Building a grip around an exposed tryptophan

Start with a tryptophan: a broad, flat, greasy side chain at the end of a helix, beside a short loop, where a partner protein can reach it. It belongs to the target, a MarR family transcriptional regulator from Alphaproteobacteria. The binder is a small protein of 75 residues. Nothing here was tested at the bench: the structures and the effects on binding alike are a model's predictions.

Target sequence: MDHIIHQFFEVSSQLRHALRRGVKEPGAPLSIIEMRGLEFLAREENPRQKELAAYWGITNASASAFVSKMEGLGFIKRRPDPNDKRAAILEVTPVGRTAIARTGKLASQVCRPLFEKLSEQELEQLGHILKKIHPGQQ
Starting binder sequence: SILAGMSPEERITYIFRQADRLLTYLDLIDLYGDSDDDDDGSASSIMARDARSQRAAFLSQLDDEDREYLLSILQ

The predicted pose of the binder on its target:
């Protein structure tokens, strides 16, 4: 088991290096971590800043810094929470969803050579295995 | 060690959860930490400092065996 875990993280490290280089090209709309933050907000029902803070394990002040950056880029907007007027619900805008999709396409292009060695059946099996070991959401 | 007391499935889930948290901090530090000598209270410097502090606190809560193992697989 420890051998397989080590091999997994070795492959993961190769992917992370390739993604960091490939997605940081001029004109890329988001880093990978920024894309993950926006994807979290897009999939959560009526998310607030505190849910993002918990997702990343950071303070609310740091989550506020990210939200302000994304809002300034037009990727997020705020709307009042009808159940708590002191809170704002964060919404990913259509421009933000386009940025997610464009960054995801670049990431797929960077990762494709690693997975081209696998058959369609092997890819399906790998996807099933990865889904089983995916960390739960808290 | 918490890892020593777990079933294989529990151990995999725990390792991946801890790794995801540590890698998230590293990615935030990398993204926001390029101007470390410009600690001027900017949004980037706040995020970088917080991510460094949270990573340190997270690692300090692990016993030596679990910490060494997690750091070894994340090289």
């Amino acid at each position: 088991m420890d051998h397989i875990i080590h091999q997994f993280f070795e492959v993961s490290s190769q992917l992370r290096h390739a993604l960091r280089r490939g997605v940081k090209e001029p004109g890329a709309p988001l880093s990978i971590i920024e894309m993950r933050g926006l994807e979290f907000l897009a999939r959560e029902e009526n998310p607030r800043q505190k849910e993002l803070a918990a997702y990343w394990g950071i303070t609310n002040a740091s989550a506020s810094a990210f939200v302000s950056k994304m809002e300034g880029l037009g990727f997020i907007k705020r709307r009042p929470d009808p159940n708590d007027k002191r809170a704002a619900i964060l919404e990913v805008t259509p421009v933000g969803r386009t940025a997610i999709a464009r960054t995801g396409k670049l990431a797929s292009q960077v990762c494709r050579p690693l997975f081209e060695k696998l058959s369609e059946q092997e890819l399906e099996q790998l996807g099933h295995i990865l889904k089983k070991i995916h960390p739960g959401q808290q | 060690s918490i890892l020593a007391g777990m079933s294989p499935e529990e151990r995999i889930t725990y390792i991946f959860r801890q790794a995801d948290r540590l890698l998230t901090y590293l990615d935030l530090i990398d993204l926001y930490g390029d101007s470390d000598d410009d600690d001027d209270g900017s949004a980037s410097s706040i995020m970088a400092r917080d991510a460094r502090s949270q990573r340190a606190a997270f690692l300090s809560q692990l016993d030596d065996e679990d910490r060494e193992y997690l750091l070894s697989i994340l090289q």

That tryptophan is Trp56 of the target. In the starting model, the binder's helix 1 runs past it, with Leu28 and Thr24 against its ring and Tyr25 at neighboring Gly57. Further along helix 1, Ile12, Ile15, Phe16 and Ala19 cover a greasy patch that includes the target's Ile5, Phe8, Phe9 and Ile133. Acidic binder residues face the target's Arg20 and Arg36. Helix 2 brings Ala43, Met47 and Asp50 to the target's Ile58 to Ala65 stretch, and helix 3 adds Ile73 and Leu74 near Phe9. Each round below changes the running best, which at first is this starting design.

Problem: Hey, Asp50 to Pro: good idea or bad idea for binding? Asp50 sits on helix 2, where its side chain hydrogen-bonds to the target's Thr59, both side chain and backbone, and to Ser62.

Solution: Bad idea; predicted binding drops sharply, and the starting design remains the running best. The model finds no dependable placement for Pro50, so its contacts can't be read. Proline has no side-chain hydrogen bond to offer and also sits poorly inside a helix; either may be to blame.

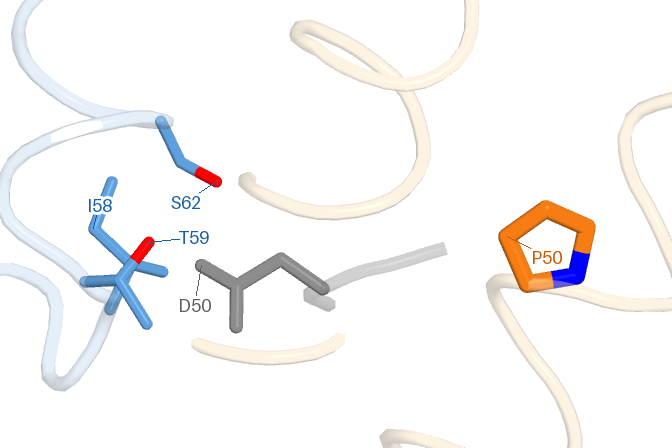
Asp50 to Pro on the binder, laid onto the earlier pose, with the old side chain in gray, the new one in orange and the target's Ile58, Thr59 and Ser62 in blue. In every panel, a dashed line is a polar contact in that particular model; the text counts only contacts that most of the models share.

Problem: Could you kindly advise me whether Ala43 to Asn weakens or strengthens the grip of this binder on the target? Ala43, at the start of helix 2, rests its small side chain against the target's Ala65.

Solution: Neither; the predicted grip is essentially unchanged, and the running best stays as it is. Asn43 still rests against Ala65. The likely reason is that this contact is small and asks little of the side chain making it.

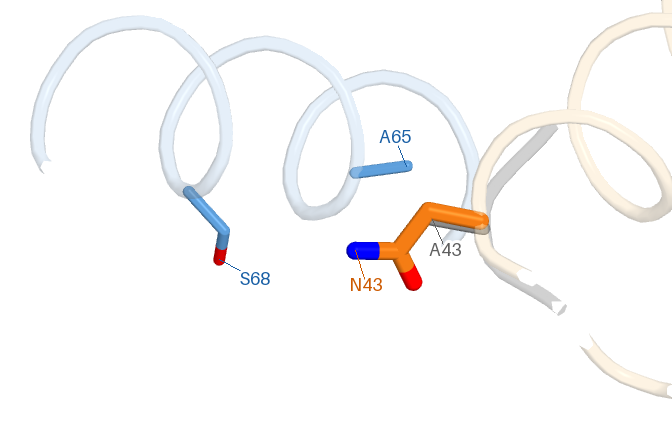
Ala43 to Asn on the binder, with the target's Ala65 and Ser68.

Problem: Does the pair Met47 to Tyr and Ser72 to Ala give this binder better affinity for the target than the running best has? Met47, on helix 2, lies against the target's Ile58 and Ser62. Ser72, on helix 3, only grazes His6.

Solution: No, much poorer affinity is predicted, and neither replacement is kept. The model can't place either new side chain reliably. A bulky, rigid tyrosine may not fit where a flexible methionine did, but the two changes came together, so the blame can't be assigned.

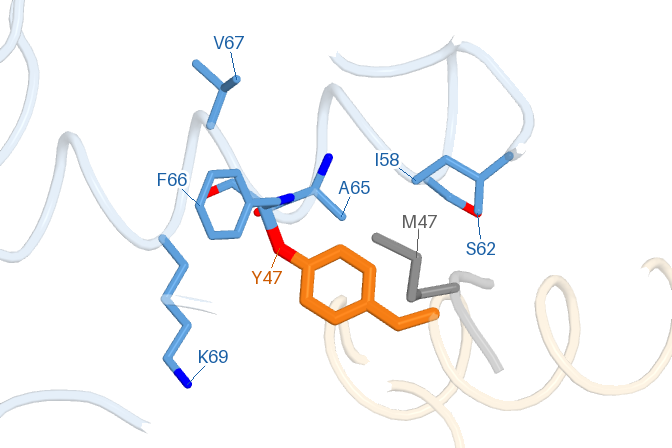
Met47 to Tyr on the binder, with the target's Ile58, Ser62, Ala65, Phe66, Val67 and Lys69.

Problem: I hope you don't mind my asking, but does Tyr32 to Phe reduce how well the binder holds onto the target? Tyr32, near the end of helix 1, lightly touches the target's Glu34, Phe66 and Lys69. The replacement removes just its hydroxyl group.

Solution: Yes, the hold is predicted to be weaker, and Tyr32 stays. Phe32 keeps no lasting contact with the target. Elsewhere Met47 gains Ala65, while Asp30 loses its salt bridge with Lys24. A plausible reading is that the hydroxyl helps beside charged Glu34 and Lys69, where a purely greasy ring has less to offer.

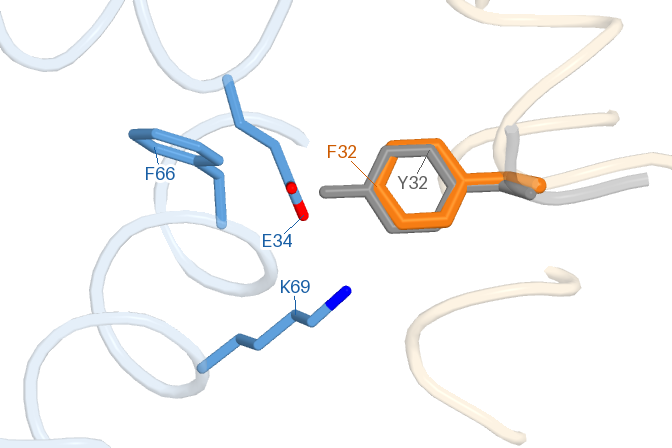
Tyr32 to Phe on the binder, with the target's Glu34, Phe66 and Lys69.

Problem: Does the variant with Tyr25 to Trp and Leu26 to Gln still hold onto the target as well as before? Both residues are on helix 1. The side chain of Tyr25 hydrogen-bonds to the backbone of the target's Gly57 and lies against that residue. Leu26 has no lasting contact with the target.

Solution: Yes, and even better, by the model's reckoning. Both replacements are carried forward in a new running best. Trp25 now hydrogen-bonds to the backbone of both Trp56 and Gly57, while Gln26 still touches nothing steadily. Asp50 also gains contact with Ile58, and Asp30 loses its salt bridge with Lys24. Tryptophan, a larger aromatic that can still hydrogen-bond, probably suits this loop, though the pair was never split to show which change matters.

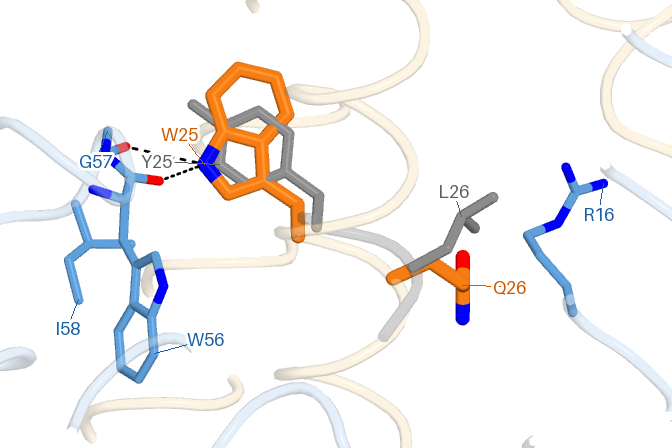
Tyr25 to Trp and Leu26 to Gln on the binder, with the target's Arg16, Trp56, Gly57 and Ile58.

Problem: Hey, Met47 to Asn together with Gln75 to Tyr: good idea or bad idea for binding? Met47 still covers the target's Ile58 and Ser62. Gln75, the binder's last residue, hydrogen-bonds through its backbone to Ser13.

Solution: Bad idea; a steep drop in binding is predicted, and the running best keeps Met47 and Gln75. Asn47 holds on to Ser62 but loses Ile58, and Tyr75 makes no steady contact. Asparagine is shorter and more polar than methionine, which probably suits greasy Ile58 badly, yet the change at Gln75 may share the blame.

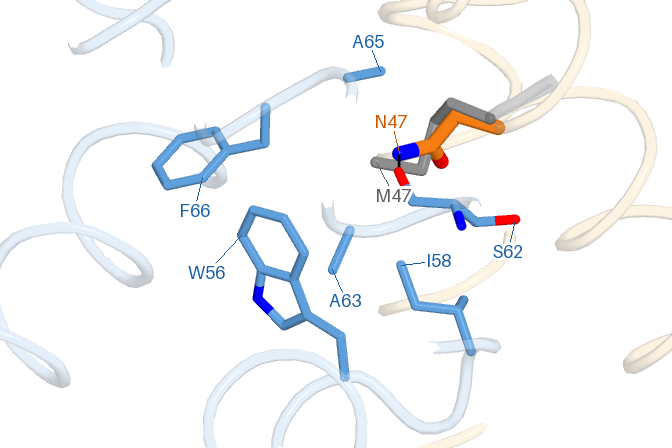
Met47 to Asn on the binder, with the target's Trp56, Ile58, Ser62, Ala63, Ala65 and Phe66.

Problem: Could you kindly advise me whether Asp50 to Leu weakens or strengthens the grip of this binder on the target? In the running best, Asp50 hydrogen-bonds to Thr59 and Ser62 and also touches Ile58. Leucine is similar in size, but greasy.

Solution: It weakens it, and by a large margin in the prediction; Asp50 is retained. Leu50 has no trustworthy placement in the model. Leucine is at home in a helix, so a broken helix is unlikely to be the whole story at this position. The loss common to proline and leucine is the acid's hydrogen bonding.

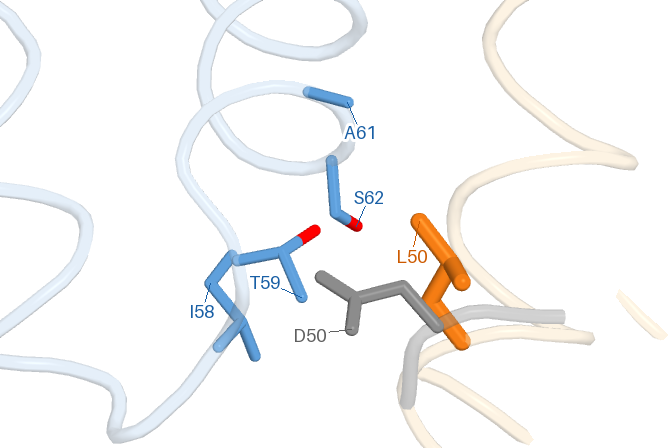
Asp50 to Leu on the binder, with the target's Ile58, Thr59, Ala61 and Ser62.

Problem: Does Leu74 to Tyr give this binder better affinity for the target than the running best has? Leu74, near the end of helix 3, sits against the target's Phe9.

Solution: No, poorer affinity is expected, and Leu74 stays. Tyr74 still meets Phe9, while Met47, over on helix 2, loses Ile58. The contact at Phe9 survives, so the contacts explain the result only in part; tyrosine's extra bulk may be awkward here.

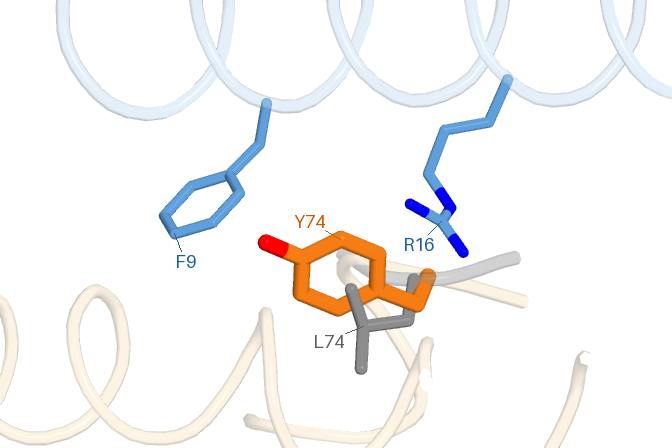
Leu74 to Tyr on the binder, with the target's Phe9 and Arg16.

Problem: I hope you don't mind my asking, but does the pair Ile15 to Gln and Tyr69 to Phe reduce how well the binder holds onto the target? Ile15, on helix 1, nestles against the target's Ile5 and Phe9. Tyr69, on helix 3, just reaches Ile5.

Solution: Yes, the hold is predicted to be reduced, and neither replacement is adopted. Gln15 makes no steady contact, though Phe69 picks up Phe9 and the backbone of Gln75 gains a hydrogen bond to His17. Ile12 loses Met1, Asp27 loses its salt bridge with Arg20, and Leu74 loses Phe9. Polar glutamine is probably a poor match for Ile5 and Phe9, but the paired change leaves some doubt.

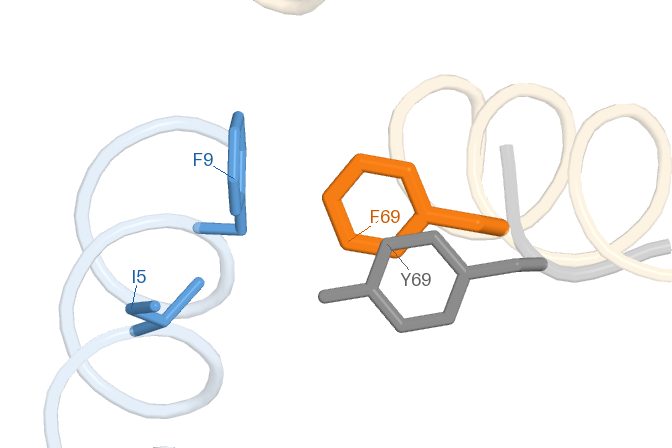
Tyr69 to Phe on the binder, with the target's Ile5 and Phe9.

Problem: Does the Phe16 to Glu variant still hold onto the target as well as before? Phe16, on helix 1, presses its ring against the target's Phe8 and Ile133.

Solution: No, the model has it holding on far less well, so Phe16 remains. Glu16 makes no steady contact, and Leu74 loses Phe9 as well. The likely cause is a charged side chain placed where the target offers greasy ones.

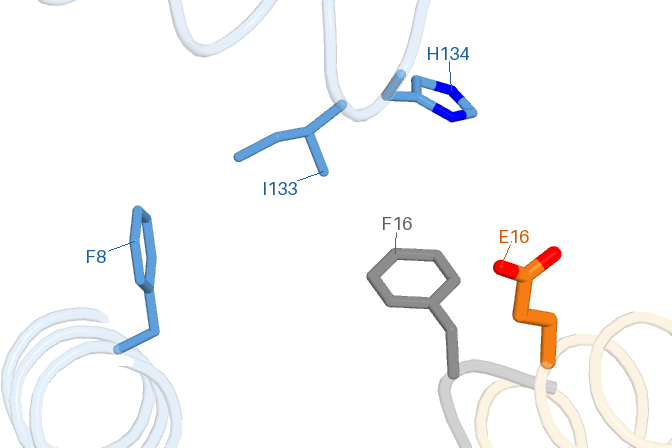
Phe16 to Glu on the binder, with the target's Phe8, Ile133 and His134.

Problem: Hey, Ala43 to Leu: good idea or bad idea for binding? Ala43 still rests on the target's Ala65, and leucine would bring a larger greasy side chain to the same spot.

Solution: Neither, really. Predicted binding holds about steady, and the running best is unchanged. Leu43 also touches Ala65. The added bulk apparently finds no useful new partner.

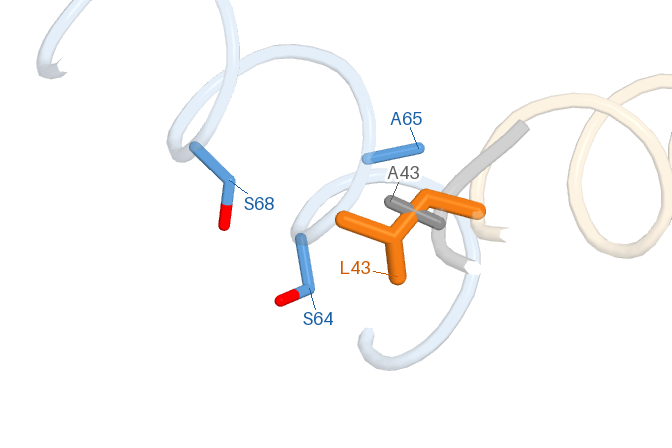
Ala43 to Leu on the binder, with the target's Ser64, Ala65 and Ser68.

Problem: Could you kindly advise me whether Arg11 to Lys with Tyr69 to Asn weakens or strengthens the grip of this binder on the target? Arg11, early in helix 1, comes just within reach of the target's Asp2. Tyr69 has its slight contact with Ile5.

Solution: It weakens it, according to the model, and both original residues stay. Neither Lys11 nor Asn69 keeps a steady contact. Lysine preserves the positive charge, so charge alone can't account for the loss. The contacts given up were slight, and they don't show which replacement did the harm.

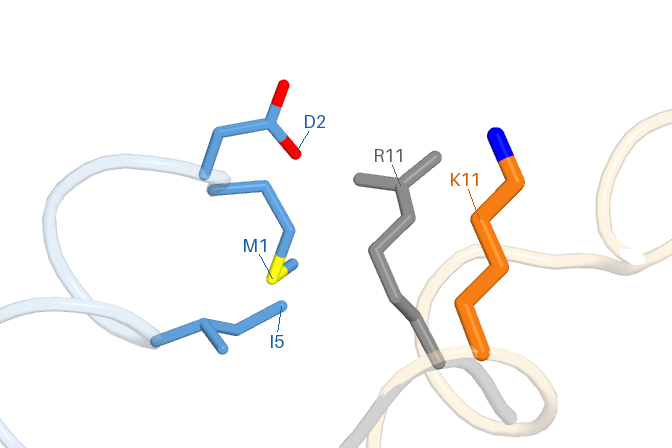
Arg11 to Lys on the binder, with the target's Met1, Asp2 and Ile5.

Problem: Does Ala43 to Ser give this binder better affinity for the target than the running best has? Serine is nearly as small as alanine but adds a hydroxyl group beside the target's Ala65.

Solution: No, about equal affinity is predicted, and Ala43 stays in the running best. Ser43 keeps the touch on Ala65 and adds no other contact. Ala65's side chain has nothing to pair with a hydroxyl, which may be why the change is neutral.

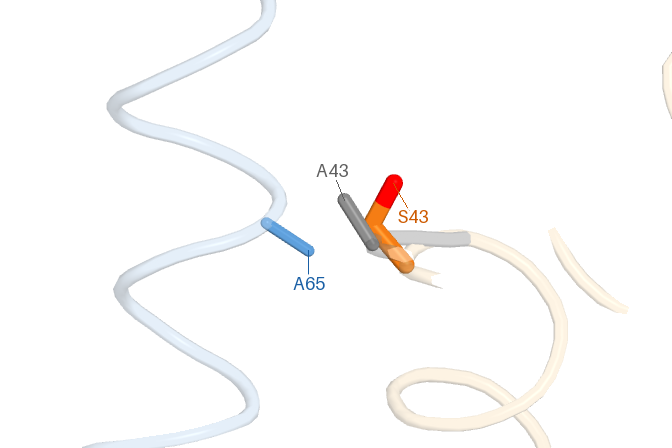
Ala43 to Ser on the binder, with the target's Ala65.

Problem: I hope you don't mind my asking, but does Ile12 to Val reduce how well the binder holds onto the target? Ile12, on helix 1, leans on the target's Met1. Valine is greasy too, but one carbon smaller.

Solution: No, the predicted hold is practically unaffected, and Ile12 is kept. Val12 loses its steady contact with Met1, and Asp27 loses its salt bridge with Arg20. Since the ranking hardly moves, the contact with Met1 probably contributes little.

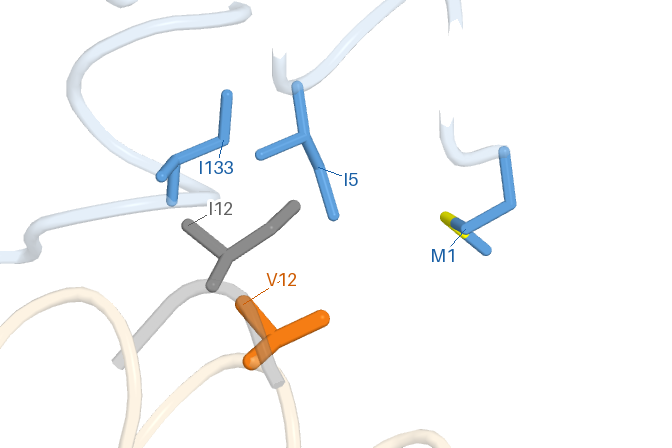
Ile12 to Val on the binder, with the target's Met1, Ile5 and Ile133.

Problem: Does the Leu28 to Gln variant still hold onto the target as well as before? Leu28, on helix 1, sits against both Ile33 and Trp56 of the target. Glutamine is a little longer and ends in a polar amide.

Solution: No, it is predicted to hold on far less well, and Leu28 stays. The model offers no reliable position for Gln28. A polar amide is probably a poor substitute for a greasy side chain between Ile33 and the tryptophan ring.

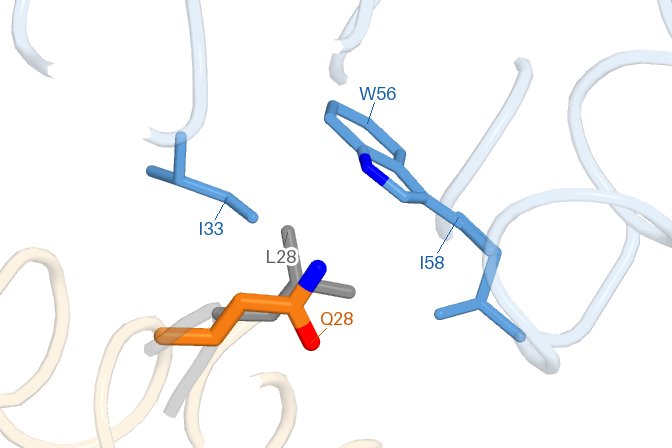
Leu28 to Gln on the binder, with the target's Ile33, Trp56 and Ile58.

Problem: Hey, Leu31 to Asn: good idea or bad idea for binding? Leu31, toward the end of helix 1, lies against the target's Glu34, with the loop residue Ser31 close by.

Solution: Good idea; affinity is predicted to rise, and Asn31 joins the running best. Asn31 hydrogen-bonds to the target's Ser31 and touches Ile33. Nearby, Thr24 gains a hydrogen bond to Arg36, Asp27 trades its salt bridge with Arg20 for one with Arg36, and Asp30 now lies along Arg20. Met47 loses Ile58. A polar side chain probably suits the polar surroundings of Ser31 and Glu34 better than leucine does.

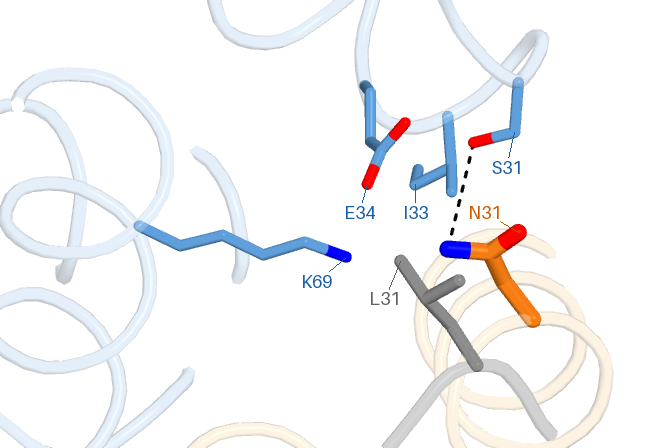
Leu31 to Asn on the binder, with the target's Ser31, Ile33, Glu34 and Lys69.

That was the last round. The overall best is the starting design with Tyr25 to Trp, Leu26 to Gln and Leu31 to Asn, and it is predicted to bind far better than the start.

Final binder sequence: SILAGMSPEERITYIFRQADRLLTWQDLIDNYGDSDDDDDGSASSIMARDARSQRAAFLSQLDDEDREYLLSILQ

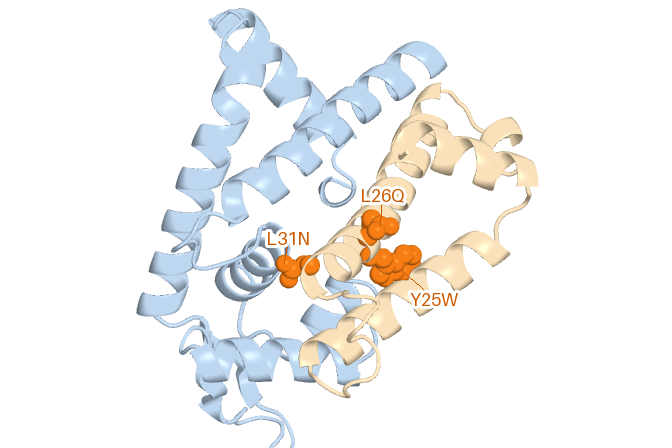
The whole final complex, with the target in pale blue, the binder in pale orange and the side chains that differ from the start as orange spheres.

What does this target want from a binder? Around Trp56 and Ile33, the predictions favor a greasy side chain at position 28 and warn against a polar one. At position 25, they favor an aromatic that can hydrogen-bond to the loop backbone at Trp56 and Gly57; tryptophan looks better than tyrosine, with the caveat that position 26 changed at the same time.

On the patch formed by Phe8, Phe9, Ile5 and Ile133, the predictions favor keeping phenylalanine at 16 and leucine at 74, and avoiding a charge at 16. Isoleucine at 15 also looks worth keeping, though its only test was a paired one. Position 12 tolerates a slightly smaller greasy residue.

At Thr59 and Ser62, aspartate at 50 looks hard to replace: neither proline nor leucine serves. Methionine at 47 seems valuable too, but both of its replacements came with a second change. Position 43 is forgiving, with asparagine, leucine and serine all about equal to alanine.

At the polar end of helix 1, the predictions favor asparagine at 31 near Ser31 and tyrosine, hydroxyl included, at 32 near Glu34 and Lys69. Asp27 and Asp30 pair with Arg36 and Arg20 in the final model. Neither was ever varied, so keeping those acids is a sensible default, not a tested lesson.